User: The target is the zinc-dependent sulfurtransferase SufU.

Target sequence: MDLSDIYTELIMEHNSSSRNKRHIDRPNMVLKGRNPSCGDEIEIELKVEDNVVKDAAFTGVGCAISQASTSMMIDLIKEKPVSEVEDLINTFLGMIKREITDDEKLEVLDEAAALKNISNMPARVKCAVLSWHTLDDGLKDKE

Starting nanobody, numbered sequentially along the chain: EVQLVESGGGVVQPGGSLRLSCVASRIKSRLGSMAWYRQTPGNQRDWLATIRGDGSAYYADSVKGRFTVSRDNAKNTVYLQMNSLRPEDTALYYCRDLVRGYWGQGTLVTVSS

Computed backbone of the complex, before any changes:
């Protein structure tokens, strides 16, 4: 697995695309996340119906890593039950903490698995996890 | 380890069509997101299209409207339908497993009269 090449390419693709950086129609959850250390500010809009994430998108400002990680998260959670989204968040955060290292367990993260080795870059970790923590906190508050 | 094999490349005249296939083997679980790239000599590989496990697809502007990516999950196969081919589409075409980072070996497409 050559993570350096796929990491760079996925960051560039997600930052050049506007497919997930938008407003959605009639969101029923709006979640704000802020990383004061580097000035990242994101807003995640969700439409959750019958415990399924029907649509999701984000807006805001931040570094390339926070923007791409948020875009990958949006791709992953759409059309998923909230319980599955919670499992995906735990898997991603476990990957970043190096608590989950089994590549087969990480396959559920799809493109976001490319961020596995960001744990070697402590200064970038907060950027990568901002949106995932923002979503986690928001879903727990709605329980 | 996942093994990816592309096929369907060949020589075609401008305006013609080709369908490329990418077959994945040695899969322990499901295929996730897959992508197509192409490369000309002396240049970096260019991203063309991505298809997610659910069939949703995204395209580079240079190929949108001419190329279509699709998948058959029962066969662990991804396809690239290339229409209205131009000489500048001449390249080595690769598929890539975006979950695990593996590349196929490539299939050559030549568009010339």
């Amino acid at each position: 697995m050559d993570l350096s090449d796929i990491y760079t390419e996925l960051i560039m693709e997600h930052n050049s695309s506007s497919r997930n950086k938008r407003h959605i129609d009639r969101p029923n959850m709006v979640l704000k996340g802020r990383n004061p250390s580097c000035g990242d500010e994101i807003e995640i809009e969700l439409k959750v119906e019958d415990n399924v994430v029907k649509d999701a998108a984000f807006t805001g400002v931040g570094c390339a890593i926070s923007q791409a990680s948020t875009s990958m998260m949006i791709d992953l959670i759409k059309e998923k039950p909230v319980s599955e989204v919670e499992d995906l968040i735990n898997t991603f955060l476990g990957m970043i903490k190096r608590e989950i290292t089994d590549d087969e367990k990480l396959e559920v993260l799809d493109e976001a698995a490319a961020l596995k080795n960001i744990s070697n870059m402590p200064a970038r970790v907060k950027c990568a996890v901002l949106s995932w923590h923002t979503l986690d906190d928001g879903l727990k508050d709605k329980e | 380890e996942v093994q990816l094999v592309e096929s369907g490349g060949g020589v075609v005249q401008p305006g013609g069509s080709l369908r490329l296939s990418c077959v994945a083997s040695r899969i322990k679980s499901r295929l996730g997101s897959m992508a197509w790239y192409r490369q000309t000599p002396g240049n970096q590989r260019d991203w063309l299209a991505t298809i997610r496990g659910d069939g949703s697809a995204y395209y580079a502007d240079s190929v949108k409207g001419r190329f279509t990516v699709s998948r058959d999950n029962a066969k662990n196969t991804v396809y690239l339908q290339m229409n209205s081919l131009r000489p500048e589409d001449t390249a080595l075409y690769y598929c890539r497993d975006l979950v695990r980072g593996y590349w196929g070996q490539g299939t050559l497409v030549t568009v010339s009269s």

The structures and binding changes discussed here come from computer modelling, and none is measured.

Can Tyr58Asp be regarded as beneficial for engaging the target?

Expert: No, it is predicted to be strongly detrimental. Binder Tyr58, in CDR2, lies against target Arg19. Aspartate could in principle pair with arginine, but the variant has no reliable pose, which suggests that charge cannot replace the broad ring.

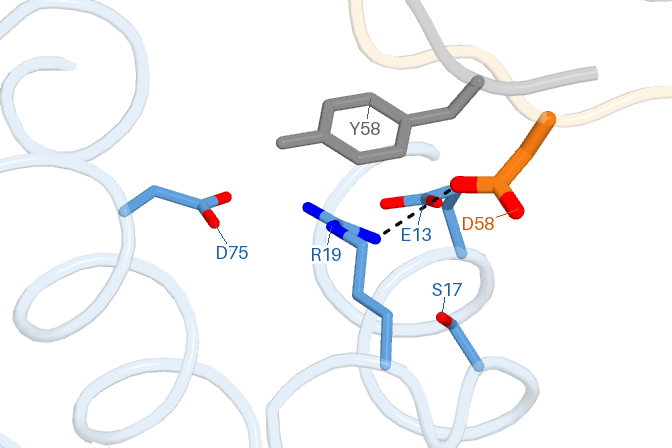
Tyr58Asp near target Glu13, Arg19 and Asp75, with the old side chain gray, the new one orange and target residues blue. In every panel, a dashed line is a polar contact in that particular model; the text follows the consensus of the predictions, so the two can differ.

User: Imagine the parent sequence with Ser29Lys+Tyr58Asp. How would its affinity compare?

Expert: Predicted affinity is much lower. Lysine replaces a CDR1 serine that hydrogen-bonds to target Glu107, and again no dependable pose emerges. Tyr58Asp is damaging by itself, so the lysine's own effect is unclear.

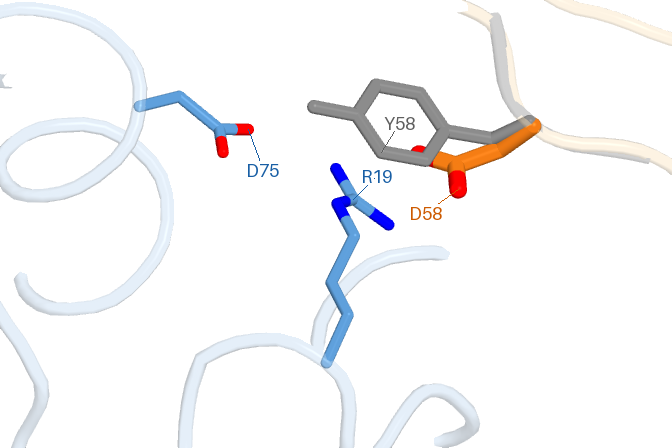
Tyr58Asp laid onto the earlier pose, beside target Arg19 and Asp75.

User: Is Tyr58Phe+Gly101Arg a gain, a loss or neutral?

Expert: A large predicted loss. Phenylalanine keeps the ring but drops the hydroxyl, while arginine adds bulk where CDR3 Gly101 grazes target Ile6. The model cannot place this variant with confidence, and either substitution could be responsible.

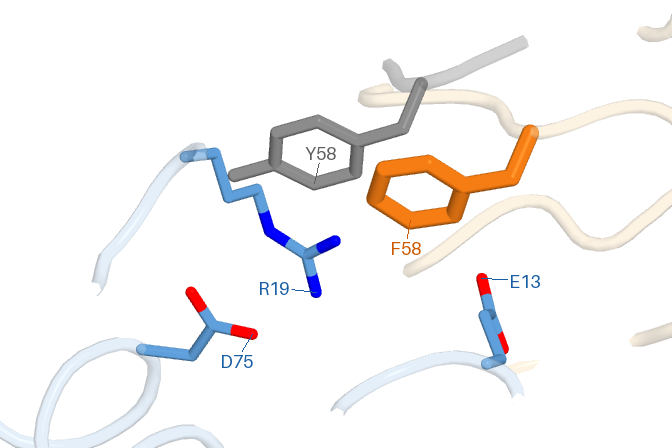
Tyr58Phe with target Glu13, Arg19 and Asp75.

User: Does Arg96Ile+Arg100Phe help?

Expert: No, it is predicted to be detrimental. In CDR3, Arg96 rests on target Ile6 and forms a salt bridge with Glu9, while Arg100 pairs with target Glu107. Hydrophobic replacements can make neither bridge, a plausible reason why the pose becomes uncertain.

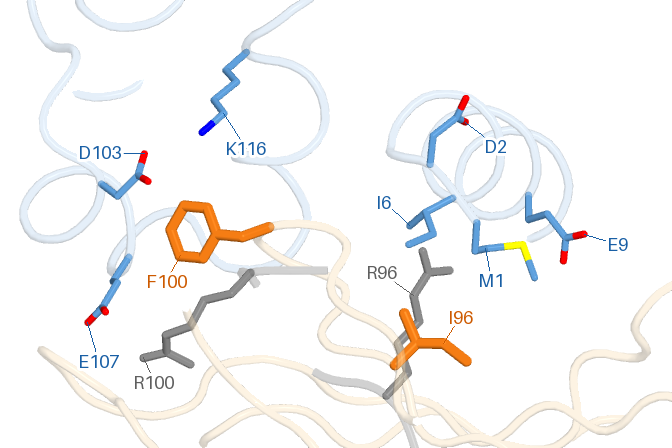
Arg96Ile+Arg100Phe with target residues including Ile6, Glu9 and Glu107.

User: How would a version with only Arg52Met compare?

Expert: Its expected affinity is far lower, with no trustworthy pose. CDR2 Arg52 lies against target Asp75, hydrogen-bonds to its backbone and forms a salt bridge with Asp110. Methionine has similar reach but no charge, and this parent sequence seems to depend on those polar links.

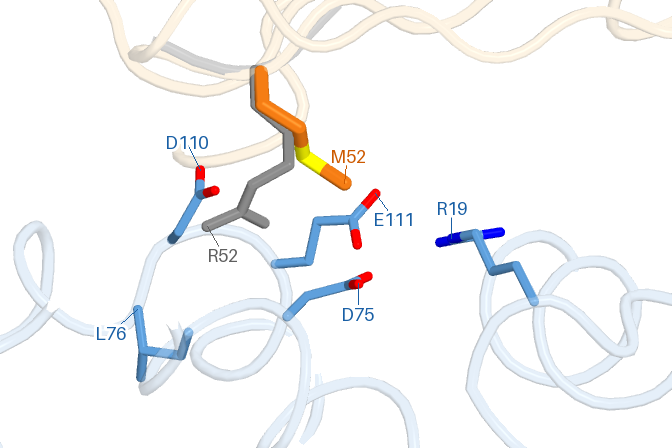
Arg52Met laid onto the earlier pose, near target Asp75, Asp110 and Glu111.

User: How would you label Tyr58Ile?

Expert: A large loss in predicted binding, and the pose is unresolved. Isoleucine is hydrophobic but branched, so it probably cannot offer target Arg19 the flat face that tyrosine does.

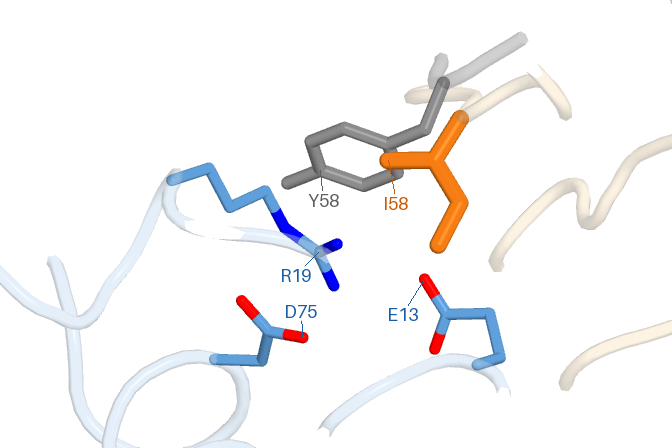
Tyr58Ile beside target Glu13, Arg19 and Asp75.

User: Is Arg100Met beneficial?

Expert: No, the model finds it detrimental and settles on no clear pose. Methionine cannot keep the salt bridge to target Glu107, so a long side chain alone appears insufficient.

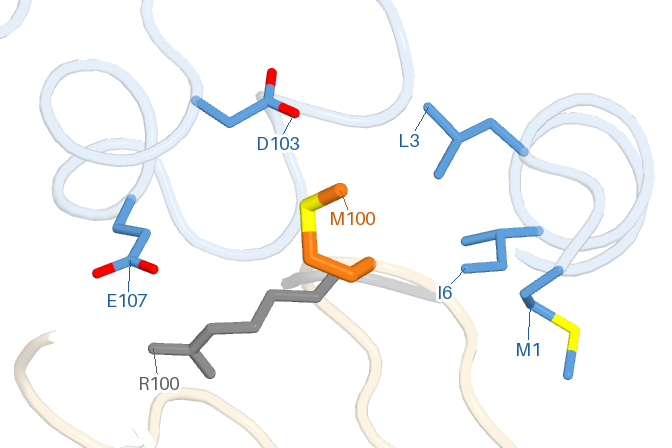
Arg100Met with target Ile6, Asp103 and Glu107.

User: Imagine Leu98Trp. What happens to affinity?

Expert: It is predicted to stay roughly unchanged. CDR3 Leu98 touches target Ile6 and Glu111, and tryptophan also reaches Leu3 and Leu10. The pose shifts, however. Binder Tyr37 loses target Glu9, and Arg52 trades its backbone bond to target Asp75 for salt bridges with Glu13 and Glu111, while nearing the like-charged Arg19. These changes may cancel out.

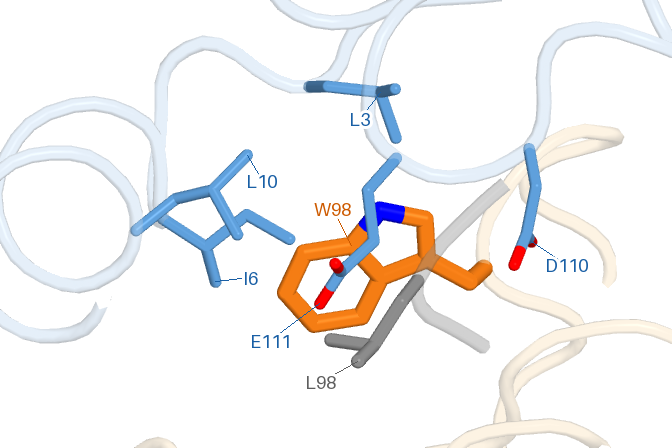
Leu98Trp among target Leu3, Ile6, Leu10 and Glu111.

User: Gain, loss or neutral for Arg100Lys?

Expert: A predicted loss. Lysine keeps the charge but only brushes target Leu3, Asp103 and Glu107, without the salt bridge. Binder Arg52 also loses its bridge to target Asp110, although Tyr58 picks up Glu13 and Glu111. Arginine's reach and forked tip seem to matter here beyond charge.

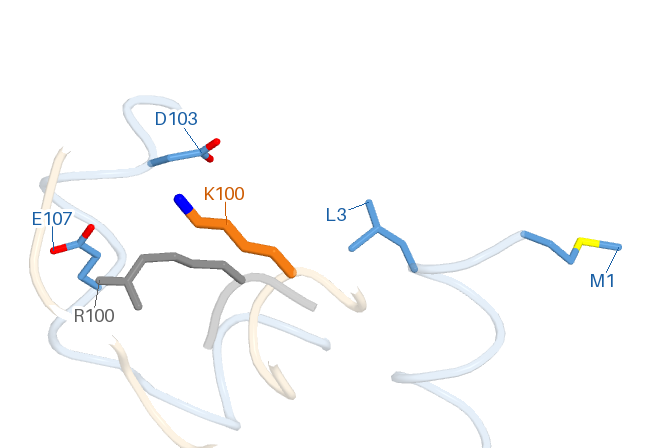
Arg100Lys near target Leu3, Asp103 and Glu107.

User: Can Gly53Arg+Ser56Arg be regarded as beneficial?

Expert: Yes, it is predicted to be beneficial, and it becomes the parent sequence. Neither original CDR2 residue has a steady contact. Arg53 now hydrogen-bonds to the backbone of target Glu107, and Arg56 to that of Asp75. These bonds, with added positive charge facing an acidic surface, apparently outweigh the costs: Arg56 sits near target Lys78, binder Tyr37 lets go of target Glu9, and Val99 leaves target Glu107. The two arginines' shares cannot be separated.

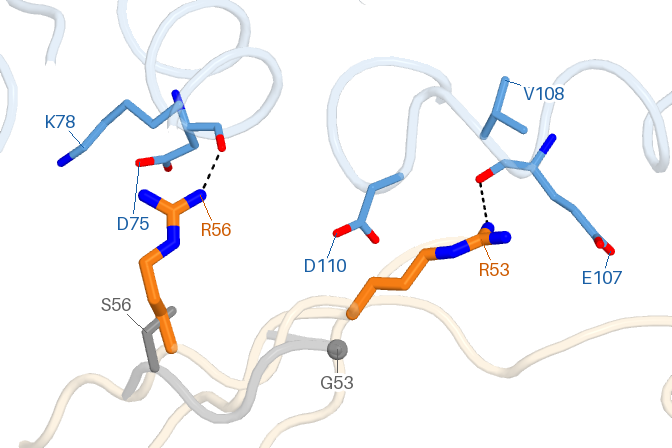
Gly53Arg+Ser56Arg with target Asp75, Lys78, Glu107 and Asp110.

User: How would Tyr58Val compare with this new parent sequence?

Expert: Much lower affinity is predicted. Valine still touches target Arg19, but binder Arg52 loses its salt bridge with target Asp110. The tyrosine may help position the surrounding loop as well as cover Arg19.

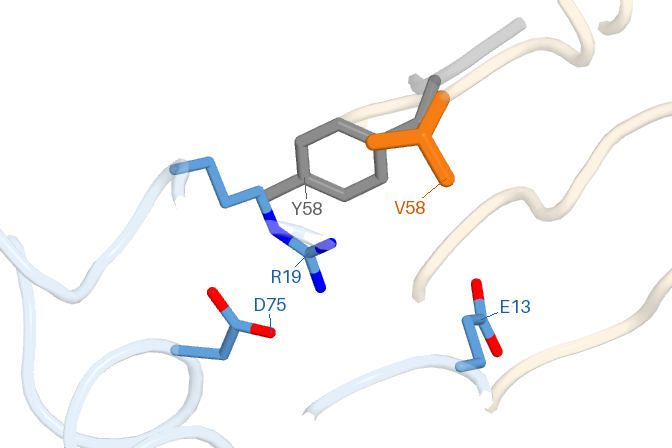
Tyr58Val with target Glu13, Arg19 and Asp75.

User: What label fits Arg30Asn+Asp54Asn?

Expert: A large computed loss, with no convincing pose. CDR1 Arg30 has no steady contact, and CDR2 Asp54 only skims target Lys80. Both substitutions remove a charge, but these sparse contacts do not explain the drop.

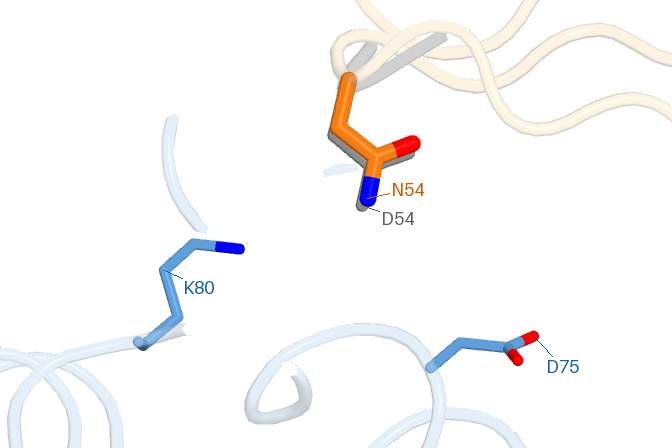
Asp54Asn laid onto the earlier pose, near target Asp75 and Lys80.

User: Is Arg52Met beneficial now that Arg53 and Arg56 are present?

Expert: No, it is again predicted to be strongly detrimental. Here Arg52 forms salt bridges with target Asp75, Asp110 and Glu111, whereas methionine lies against Glu13 instead. Binder Ser29 gains packing on target Glu107, evidently too little to compensate.

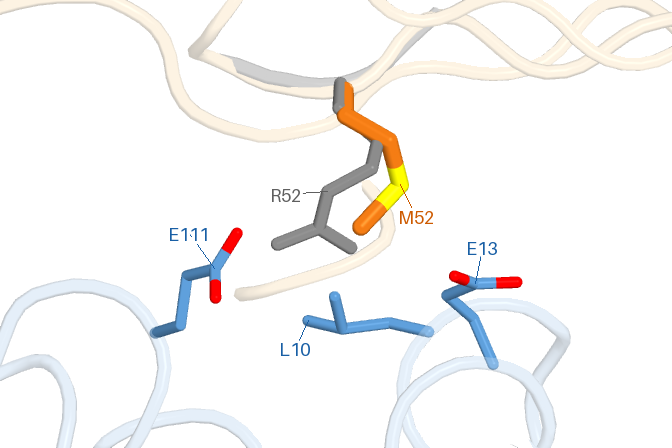
Arg52Met with the old binder laid onto the new pose, near target Leu10, Glu13 and Glu111.

User: Imagine Thr50Gln. How does affinity compare?

Expert: It is predicted to be higher, and the substitution is kept. Both side chains make only glancing contact with target Glu111 from CDR2, but binder Arg53 now settles against target Glu107 and Asp110. The benefit may therefore be indirect, through better seating of the loop.

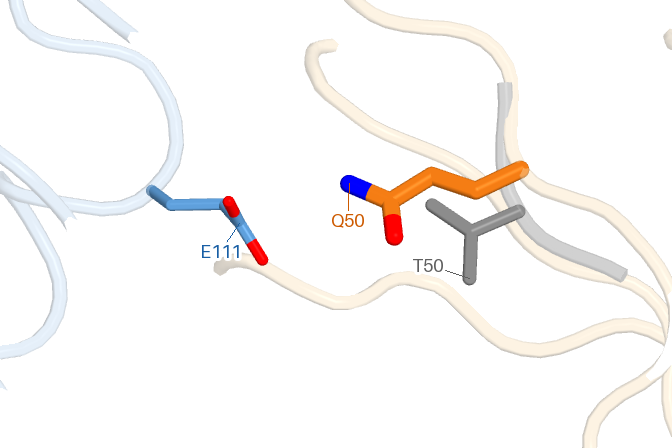
Thr50Gln beside target Glu111.

User: Gain, loss or neutral for Leu98Arg?

Expert: A predicted gain, which joins the parent sequence. Leucine by now only grazes target Leu10, Glu13 and Glu111, while arginine forms salt bridges with both glutamates. Binder Ser33 gains a hydrogen bond to target Glu111 and Arg53 reaches target Val108, though Arg52 gives up its Glu111 bridge. Matching the charge here seems more useful than adding tryptophan's bulk.

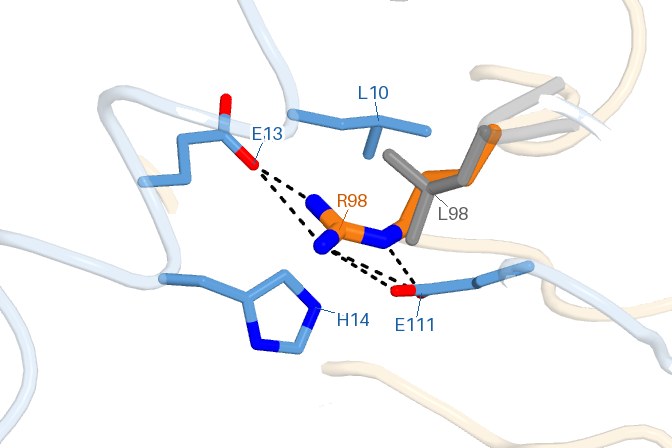
Leu98Arg among target Leu10, Glu13, His14 and Glu111.

User: Does Arg52Tyr help?

Expert: No, it is predicted to be inconsequential, so arginine stays. The salt bridges to target Asp75 and Asp110 go, but tyrosine still lies against Asp75 and hydrogen-bonds to it and to Arg19. Those bonds may compensate, and with Arg98 present the charge at 52 may matter less.

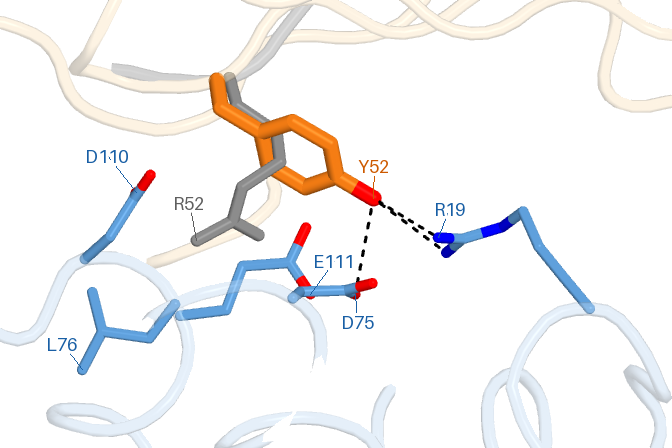
Arg52Tyr with target Arg19, Asp75 and Asp110.

User: How would Arg52Met+Ala57Thr compare?

Expert: Predicted affinity is higher, and both substitutions are carried forward. Methionine keeps the packing on target Asp75 but loses both salt bridges, and CDR2 position 57 has no steady contact before or after, so the contacts do not explain the gain. Threonine may shape the loop, or Gln50 and Arg98 may have made Arg52 dispensable. Neither substitution is tested alone in this background.

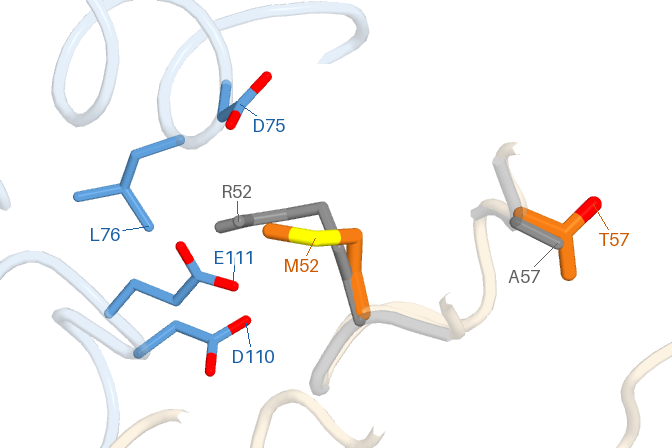
Arg52Met+Ala57Thr near target Asp75, Leu76, Asp110 and Glu111.

User: Which design is best overall?

Expert: The one carrying Thr50Gln+Arg52Met+Gly53Arg+Ser56Arg+Ala57Thr+Leu98Arg. It is predicted to bind far better than the start, with a confidently modelled interface.

Its sequence: EVQLVESGGGVVQPGGSLRLSCVASRIKSRLGSMAWYRQTPGNQRDWLAQIMRDGRTYYADSVKGRFTVSRDNAKNTVYLQMNSLRPEDTALYYCRDRVRGYWGQGTLVTVSS

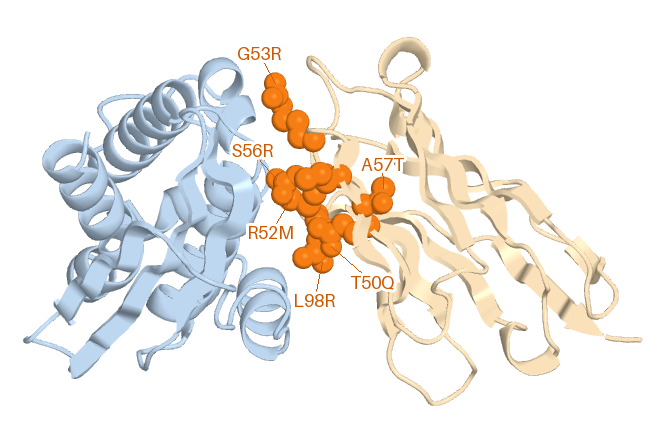
The whole final complex, with the target pale blue, the binder pale orange and side chains that differ from the start as orange spheres.

User: What does this target want from a binder?

Expert: The predictions favor arginines and hydrogen-bond donors facing its acidic surface. In CDR3, Arg96 pairs with target Glu9 and Glu13, Arg98 pairs with Glu13 and Glu111, and Val99 packs against Asp110 and Glu111. In CDR2, Arg53 and Arg56 reach the target backbone at Glu107 and Asp75, while Asp54 pairs with target Lys80. Binder Ser29, Ser33, Tyr37 and Gln50 add hydrogen bonds to the target's acidic residues.

They also favor keeping Tyr58 against target Arg19, since every variant that replaces it fares far worse. Avoid swapping Arg100 for methionine or lysine, both predicted losses early on, although it has no steady contact in the final model. Extra bulk at 98 brings no predicted benefit. Position 52 depends on context: methionine is costly in earlier parent sequences and is favored only once Gln50, Thr57 and Arg98 accompany it.